# Mutational analysis of a nanobody against a BlaI/MecI/CopY family regulator

The target was a BlaI/MecI/CopY family transcriptional regulator from Eubacteriales.

Target sequence: MEGTKENDVAHLFKKDLAARRWQAGQFSIRCKGVVPLMKRKKAHQLTNSELILMEILWQADHPLCRPEIISAAVNERGEPLFAVSSFHLLVNELLEKGYIKVTNGTGRGRKHARSYAPTLTRNQHFALQIVQSGNFAPMDIPDIVCSLLQYAKVDDASMVLHKIEEQAEQVTAAY

Starting nanobody, numbered sequentially along the chain: EVQLVESGGGVVQPGGSLRLSCVASRITKRINLLAWYRQTPGNQRDWLATITSDGSISYADSVKGRFTVSRDNAKNTVYLQMNSLRPEDTALYYCRDLTFGYWGQGTLVTVSS

Folding the sequences together gives this model.
């Protein structure tokens, strides 16, 4: 059997969606705006190498230090996805643009390497890019959501829409 | 086409020790960046530790001092030594290749009180 564990897990997630096993608690989304409206430098111009670094950080789900980032930034032949000598410049650009932040490494003293984490989740980043696009209006959101459902070929659009509605109502209930 | 296989899970008493293994099969290249995670039912996977190909290691605060990561490059294997186990360490433990995003199948650790 050539099926991988990741394919089996993806199948289980589809089965859970179809069986309506999505519990409100698993997708506890706070609609309260806790992210300040930060004007990133118009971040629409991430270079390919900067995007690679962002994808590494988003995939990890925890802060990474330089040796870890460089170890992850290779293709299947072990070749670097960006020049190792460019790491410092890439990180400084992403810090200046507001895409990443420094976190303290584990341990003590000045010898511990910096770790880096994204300032927004991957989903928050893409949502912000849509909102910051030219001519965006909040009334565009329903059409954008419908387009997402179509392009992603969602099997049960009604369930997704119900989860969105449910999470939005929780904000008003926190009165 | 990387397959990661965890092993070494089982039942142990509080204060006990276990050593988990993660072996990469069918890889012509070494594991570059590997992390250990654990998951309890109904929760997201929690990161525990990361090791690079050159041996740099990071630990989550929750396991620092109790868990140790090591690797054997000749066997293309990464180990997680778990000491001073507590009932709250009961979970399904996964290894993950952070370079390509592959997950292992998980190995269950139960710390019975």
């Amino acid at each position: 059997m050539e099926g991988t564990k990741e394919n089996d897990v993806a199948h289980l997630f589809k089965k859970d969606l179809a069986a309506r096993r999505w519990q409100a608690g698993q997708f506890s989304i706070r609609c309260k705006g806790v992210v300040p409206l930060m004007k990133r430098k118009k971040a629409h111009q991430l270079t390919n190498s900067e995007l690679i670094l962002m994808e590494i950080l988003w995939q990890a789900d925890h802060p990474l230090c330089r040796p870890e980032i460089i170890s992850a930034a290779v293709n299947e032949r072990g070749e670097p996805l960006f020049a190792v000598s460019s790491f410092h410049l890439l990180v400084n650009e992403l810090l200046e643009k507001g895409y990443i932040k420094v976190t303290n490494g584990t341990g003590r003293g000045r010898k511990h390497a910096r770790s880096y984490a994204p300032t927004l989740t991957r989903n928050q980043h893409f949502a912000l890019q849509i909102v910051q696009s030219g001519n965006f209006a909040p009334m565009d959101i329903p059409d954008i959501v419908c387009s997402l459902l179509q392009y992603a070929k969602v099997d049960d659009a009604s369930m997704v829409l119900h989860k969105i509605e449910e999470q939005a109502e929780q904000v008003t209930a926190a009165y | 086409e990387v397959q990661l296989v965890e092993s070494g899970g089982g039942v142990v008493q509080p204060g006990g020790s276990l050593r988990l293994s993660c072996v990469a099969s069918r890889i012509t290249k070494r594991i570059n960046l590997l992390a250990w995670y654990r998951q309890t039912p109904g929760n997201q996977r929690d990161w525990l530790a990361t090791i690079t190909s050159d041996g740099s290691i990071s630990y989550a605060d929750s396991v620092k001092g109790r868990f140790t990561v090591s690797r054997d490059n000749a066997k293309n294997t990464v180990y997680l030594q778990m000491n001073s186990l507590r009932p709250e360490d009961t979970a399904l433990y996964y290894c993950r290749d952070l370079t390509f995003g592959y997950w292992g199948q998980g190995t269950l650790v139960t710390v019975s009180s």

All structures and effects described here were predicted rather than measured, and real binding may differ.

## The CDR3 and CDR1 contacts

L98I was predicted to have no effect on binding relative to the parent, the best design so far and here the starting nanobody. Both residues at this CDR3 position hydrogen-bonded to target Q59 through the backbone, a contact that needs no particular side chain. Isoleucine added packing on target A60, but the binder shifted and lost contacts with target P67 and the S71 backbone. Leucine was retained.

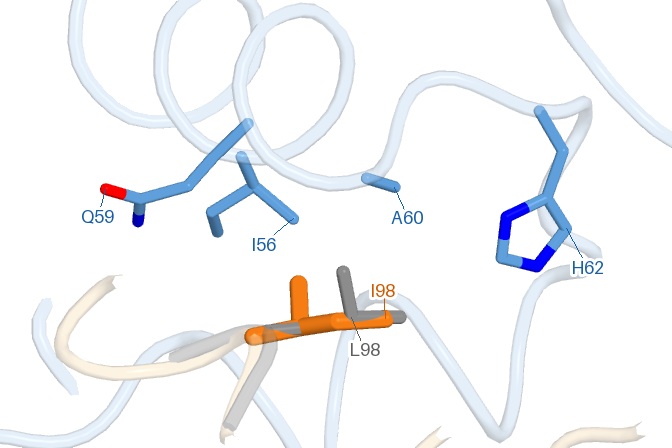
L98I near target Q59 and A60, with the old binder laid onto the new pose, the old side chain in gray, the new one in orange and target residues in blue. The close-ups each come from a single predicted structure, whose polar contacts are dashed; a bond that most other predictions lack is treated as absent in the text.

The K29Y+F100Y variant seemed, in the model, to bind less strongly than the parent. Binder K29 in CDR1 had hydrogen-bonded to the backbone of target E76 and R77, while F100 in CDR3 lay against target N75 and E76. The variant could not be placed reliably, so its contacts offered no explanation, and it was dropped.

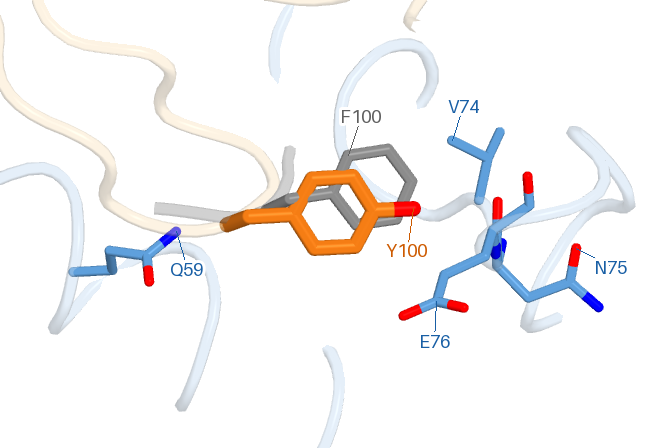
F100Y with target V74, N75 and E76.

After L98Y+T99W, the binder was expected to hold the target more loosely than the parent did. Binder L98 had bonded to target Q59, and T99 had bonded to the target S71 backbone and rested on A72. No dependable pose emerged. Adjacent aromatic rings may have been too bulky against these target helices, and neither mutation was kept.

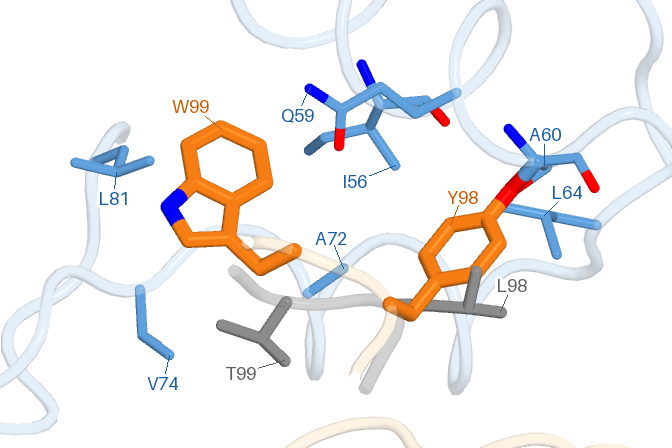
L98Y+T99W with target Q59, A60, A72 and V74.

## CDR2 and the target surface around P67

Predicted affinity after S56Y stood above that of the parent. The CDR2 serine had only grazed target P67, whereas tyrosine packed against both C65 and P67, probably covering nonpolar surface beyond the reach of serine. The gain came despite a shift that separated binder T52 from target P67 and broke the bond from binder T99 to target S71. This design became the parent.

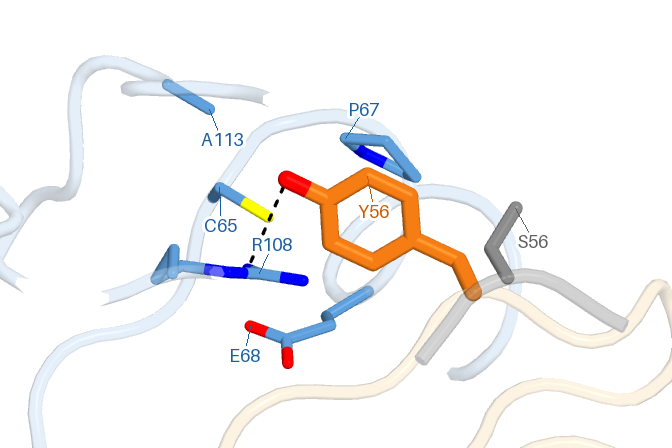
S56Y with target C65, P67 and E68.

S58T, also in CDR2, had no computed effect. Threonine preserved the hydroxyl group and the hydrogen bond to target E68. A new bond from the backbone of binder N32 to target S71 brought no evident benefit, and serine stayed.

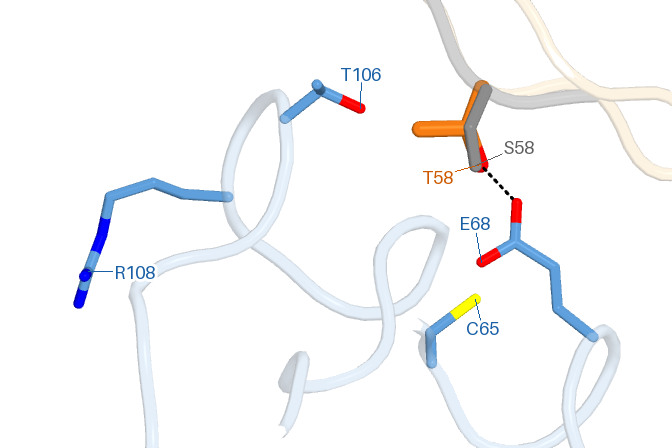
S58T with target C65 and E68.

## CDR1 and CDR3 at target E76 and Q59

The K29R variant appeared in the prediction to bind about as strongly as the parent. In this parent, the lysine made only marginal contact with target E76. Arginine packed against E76 and hydrogen-bonded to its backbone, but these additions gave no advantage and the mutation was not adopted.

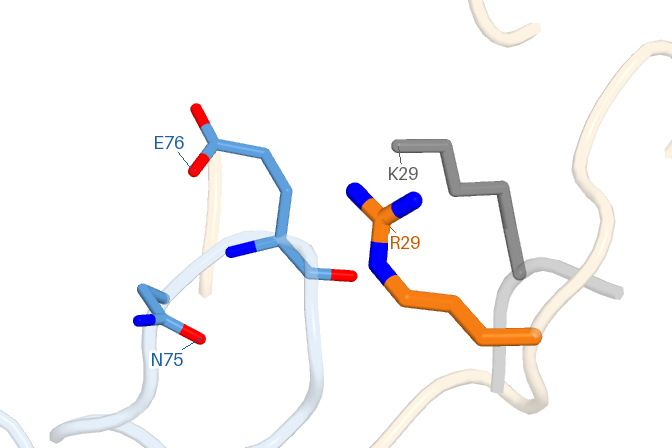
K29R with target N75 and E76.

After G101N, the modelled binder held the target more tightly than the parent did. The CDR3 glycine had made a backbone hydrogen bond to target Q59. Asparagine packed against Q59 instead, and in the shifted pose binder T99 regained its bond to the target S71 backbone. Replacing a flexible glycine may also have steadied the loop. G101N was carried forward with S56Y.

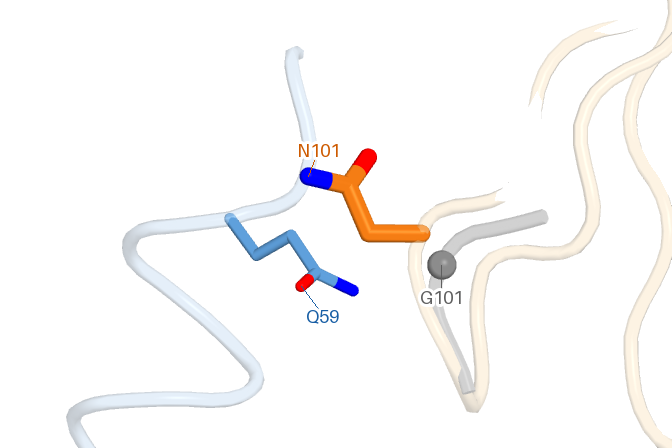
G101N with target Q59.

Computed affinity after K29R+T99P exceeded that of the parent. Where lysine had just brushed target E76, arginine formed a salt bridge with it, bonded to its backbone and lay along target E76, R77 and G78. Proline kept the packing on target A72 and exchanged the bond to target S71 for a backbone hydrogen bond with Q59. As the pose adjusted, binder T50 switched its hydrogen bond from target H62 to E68, and binder L98 met target A60. K29R alone had been neutral in an earlier parent and T99P was not tested alone, so the gain could be assigned only to the pair. Both entered the parent.

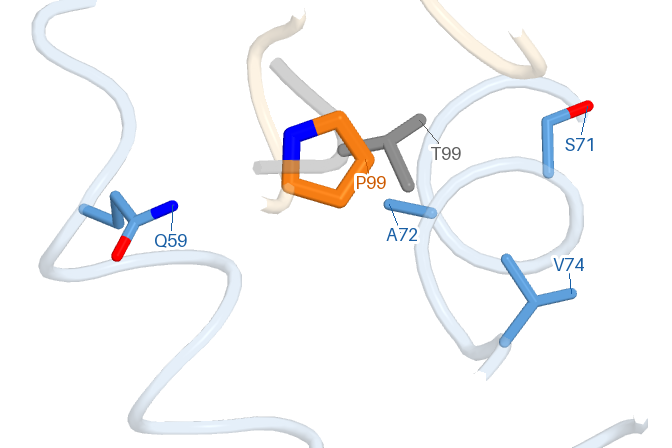
T99P with target Q59, S71, A72 and V74.

## CDR2 beside target S71 and E68

S53L was neutral in the prediction. The serine had no consistent contact with the target, and leucine scarcely reached target S71. The position probably lay too far from the surface for a hydrophobic side chain to be buried, and the parent was unchanged.

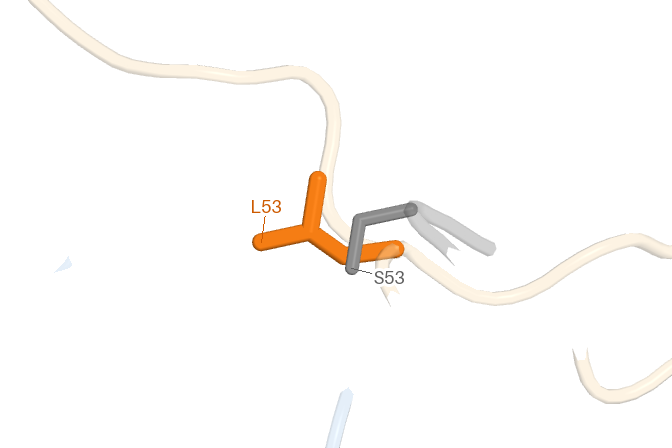
S53L, with no target residue close enough to be drawn.

The S58T variant, made on the updated parent, again seemed to match its parent in predicted binding. The hydrogen bond from position 58 to target E68 persisted. Binder T50 lost its own bond to E68, and binder N32 and Y102 lost packing on target S71 and E76, at no apparent cost. Serine was retained.

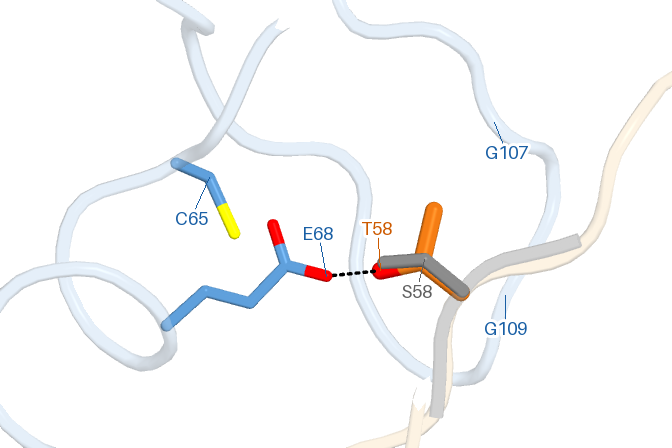
S58T with target C65, E68, G107 and G109.

## The target helix carrying E68 and A72

After P99L, the binder was predicted to hold the target far more loosely than the parent did. Leucine kept both the backbone bond to target Q59 and the packing on A72, so the local contacts did not explain the drop. The pose shifted, however, and binder R29 lost its salt bridge, hydrogen bond and packing with target E76. The rigid proline may have held CDR3 in a shape that let CDR1 engage that loop. The design was discarded.

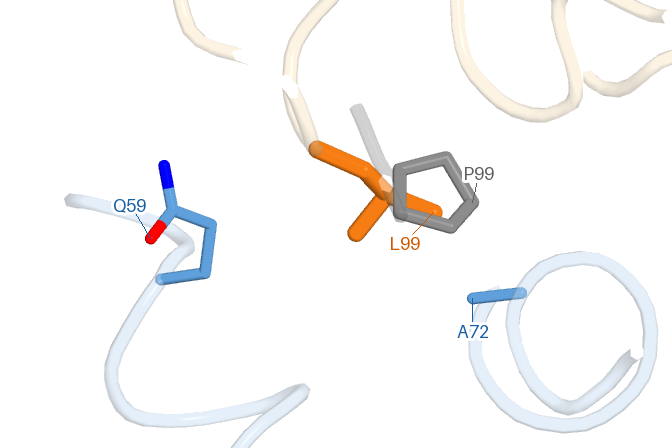
P99L with target Q59 and A72.

Expected affinity after S58N stood level with that of the parent. Asparagine maintained the hydrogen bond to target E68, and both it and binder Y56 gained packing on that residue. Small polar donors thus appeared interchangeable at position 58, and serine remained.

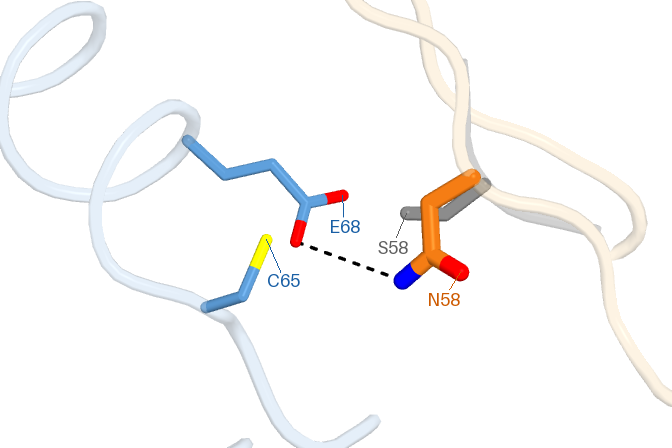
S58N with target C65 and E68.

## CDR3 around target Q59

P99L+N101V was computed to be strongly unfavorable. In the parent, binder P99 engaged target Q59 and A72, while N101 by now only skimmed Q59. The variant had no trustworthy pose and was rejected. P99L had caused a large loss by itself, which left the effect of valine unknown.

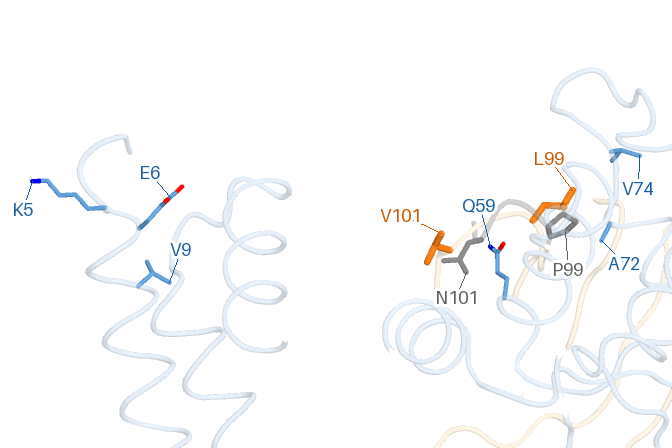
P99L+N101V with target Q59, A72 and V74.

The N101W variant appeared, as modelled, to bind less strongly than the parent. Tryptophan extended well beyond the asparagine, packing on target K14, K15, D16 and A19 as well as Q59. In the altered pose, binder R29 lost its salt bridge to target E76, and framework residue Y37 of the binder lost its hydrogen bond and packing with target D61. Accommodating the large ring apparently cost more than the new surface returned, and asparagine was kept.

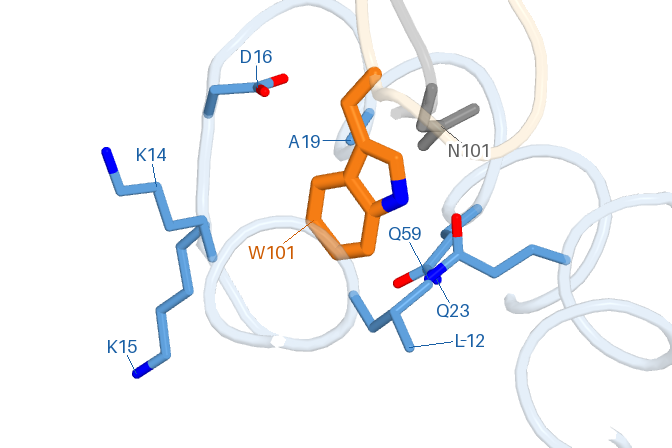
N101W with target K14, K15, D16, A19 and Q59, the old binder laid onto the new pose.

## Contacts at target P67 and the E76 loop

After Y56L+F100H, the predicted hold on the target was looser than that of the parent. Leucine reached target P67 but no longer C65. Histidine kept the packing of phenylalanine on target N75 and E76 and added a bond to the N75 backbone, but gave up the hydrophobic target V74, which binder P99 now touched. The salt bridge from binder R29 to target E76 also disappeared. The loss could not be traced to one mutation, and both were dropped.

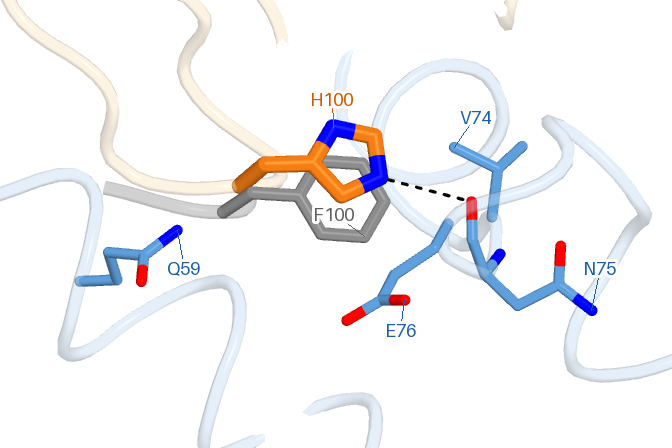
F100H with target V74, N75 and E76.

Modelled affinity after Y56H+N101D was level with that of the parent. Histidine packed on target P67 without reaching C65, and aspartate, like asparagine, hardly contacted target Q59. Unless the mutations offset each other, the C65 contact was dispensable and a smaller ring sufficed at binder position 56. The parent was retained.

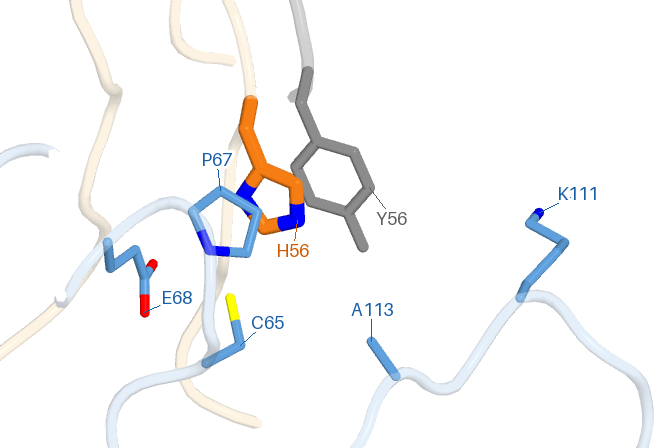
Y56H with target C65, P67 and E68.

N32D+Y102N was predicted to be unfavorable. In CDR1, aspartate kept the contact of asparagine with target S71 but not with V74. In CDR3, the tyrosine had hydrogen-bonded to and packed on target E76, whereas the shorter asparagine made no lasting contact. Binder R29 also lost its salt bridge and hydrogen bond to E76. Removing the ring or adding negative charge near this part of the target could each have contributed, and neither mutation was adopted.

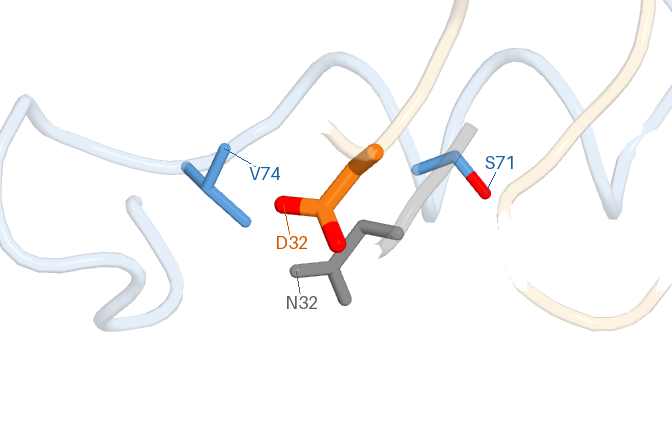
N32D with target S71 and V74.

## The interface as a whole

The best design carried K29R+S56Y+T99P+G101N. It was predicted to bind far better than the starting nanobody, with moderate confidence in the modelled interface.

Final sequence: EVQLVESGGGVVQPGGSLRLSCVASRITRRINLLAWYRQTPGNQRDWLATITSDGYISYADSVKGRFTVSRDNAKNTVYLQMNSLRPEDTALYYCRDLPFNYWGQGTLVTVSS

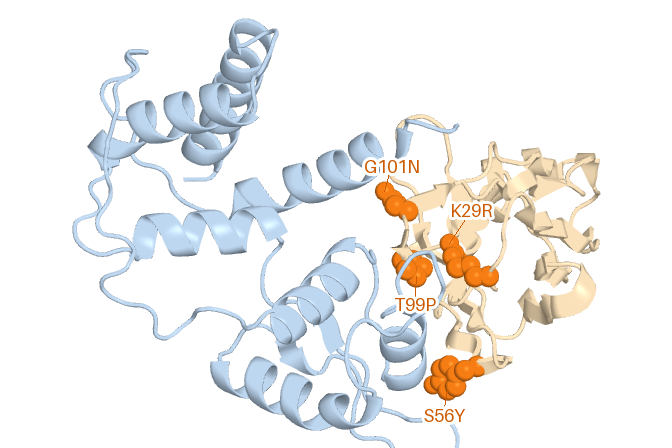
The final complex, with the target in pale blue, the binder in pale orange and the side chains that differ from the start as orange spheres.

The predictions favored a binder that engaged the target loop from V74 to G78, using arginine at binder position 29 alongside the aromatic F100 and Y102. Arginine was part of a gain only when introduced with proline at 99, which sat against target Q59 and A72. Once the salt bridge to target E76 had formed, every design with weaker predicted binding and an interpretable pose lacked it.

Elsewhere on the binder, the predictions favored a ring at 56 over target P67, with tyrosine outperforming serine and histidine apparently tolerated. Position 101 suited asparagine or possibly aspartate, and position 58 accepted serine, threonine or asparagine as a donor to target E68. Binder Y37, W47 and R96 contacted target D61, H62 and Q59, respectively, but were never varied.

The predictions argued against leucine at 99 and tryptophan at 101, and against the pairs K29Y+F100Y, L98Y+T99W, Y56L+F100H and N32D+Y102N. Added packing did not improve predicted binding when it came at the expense of the contacts with target E76.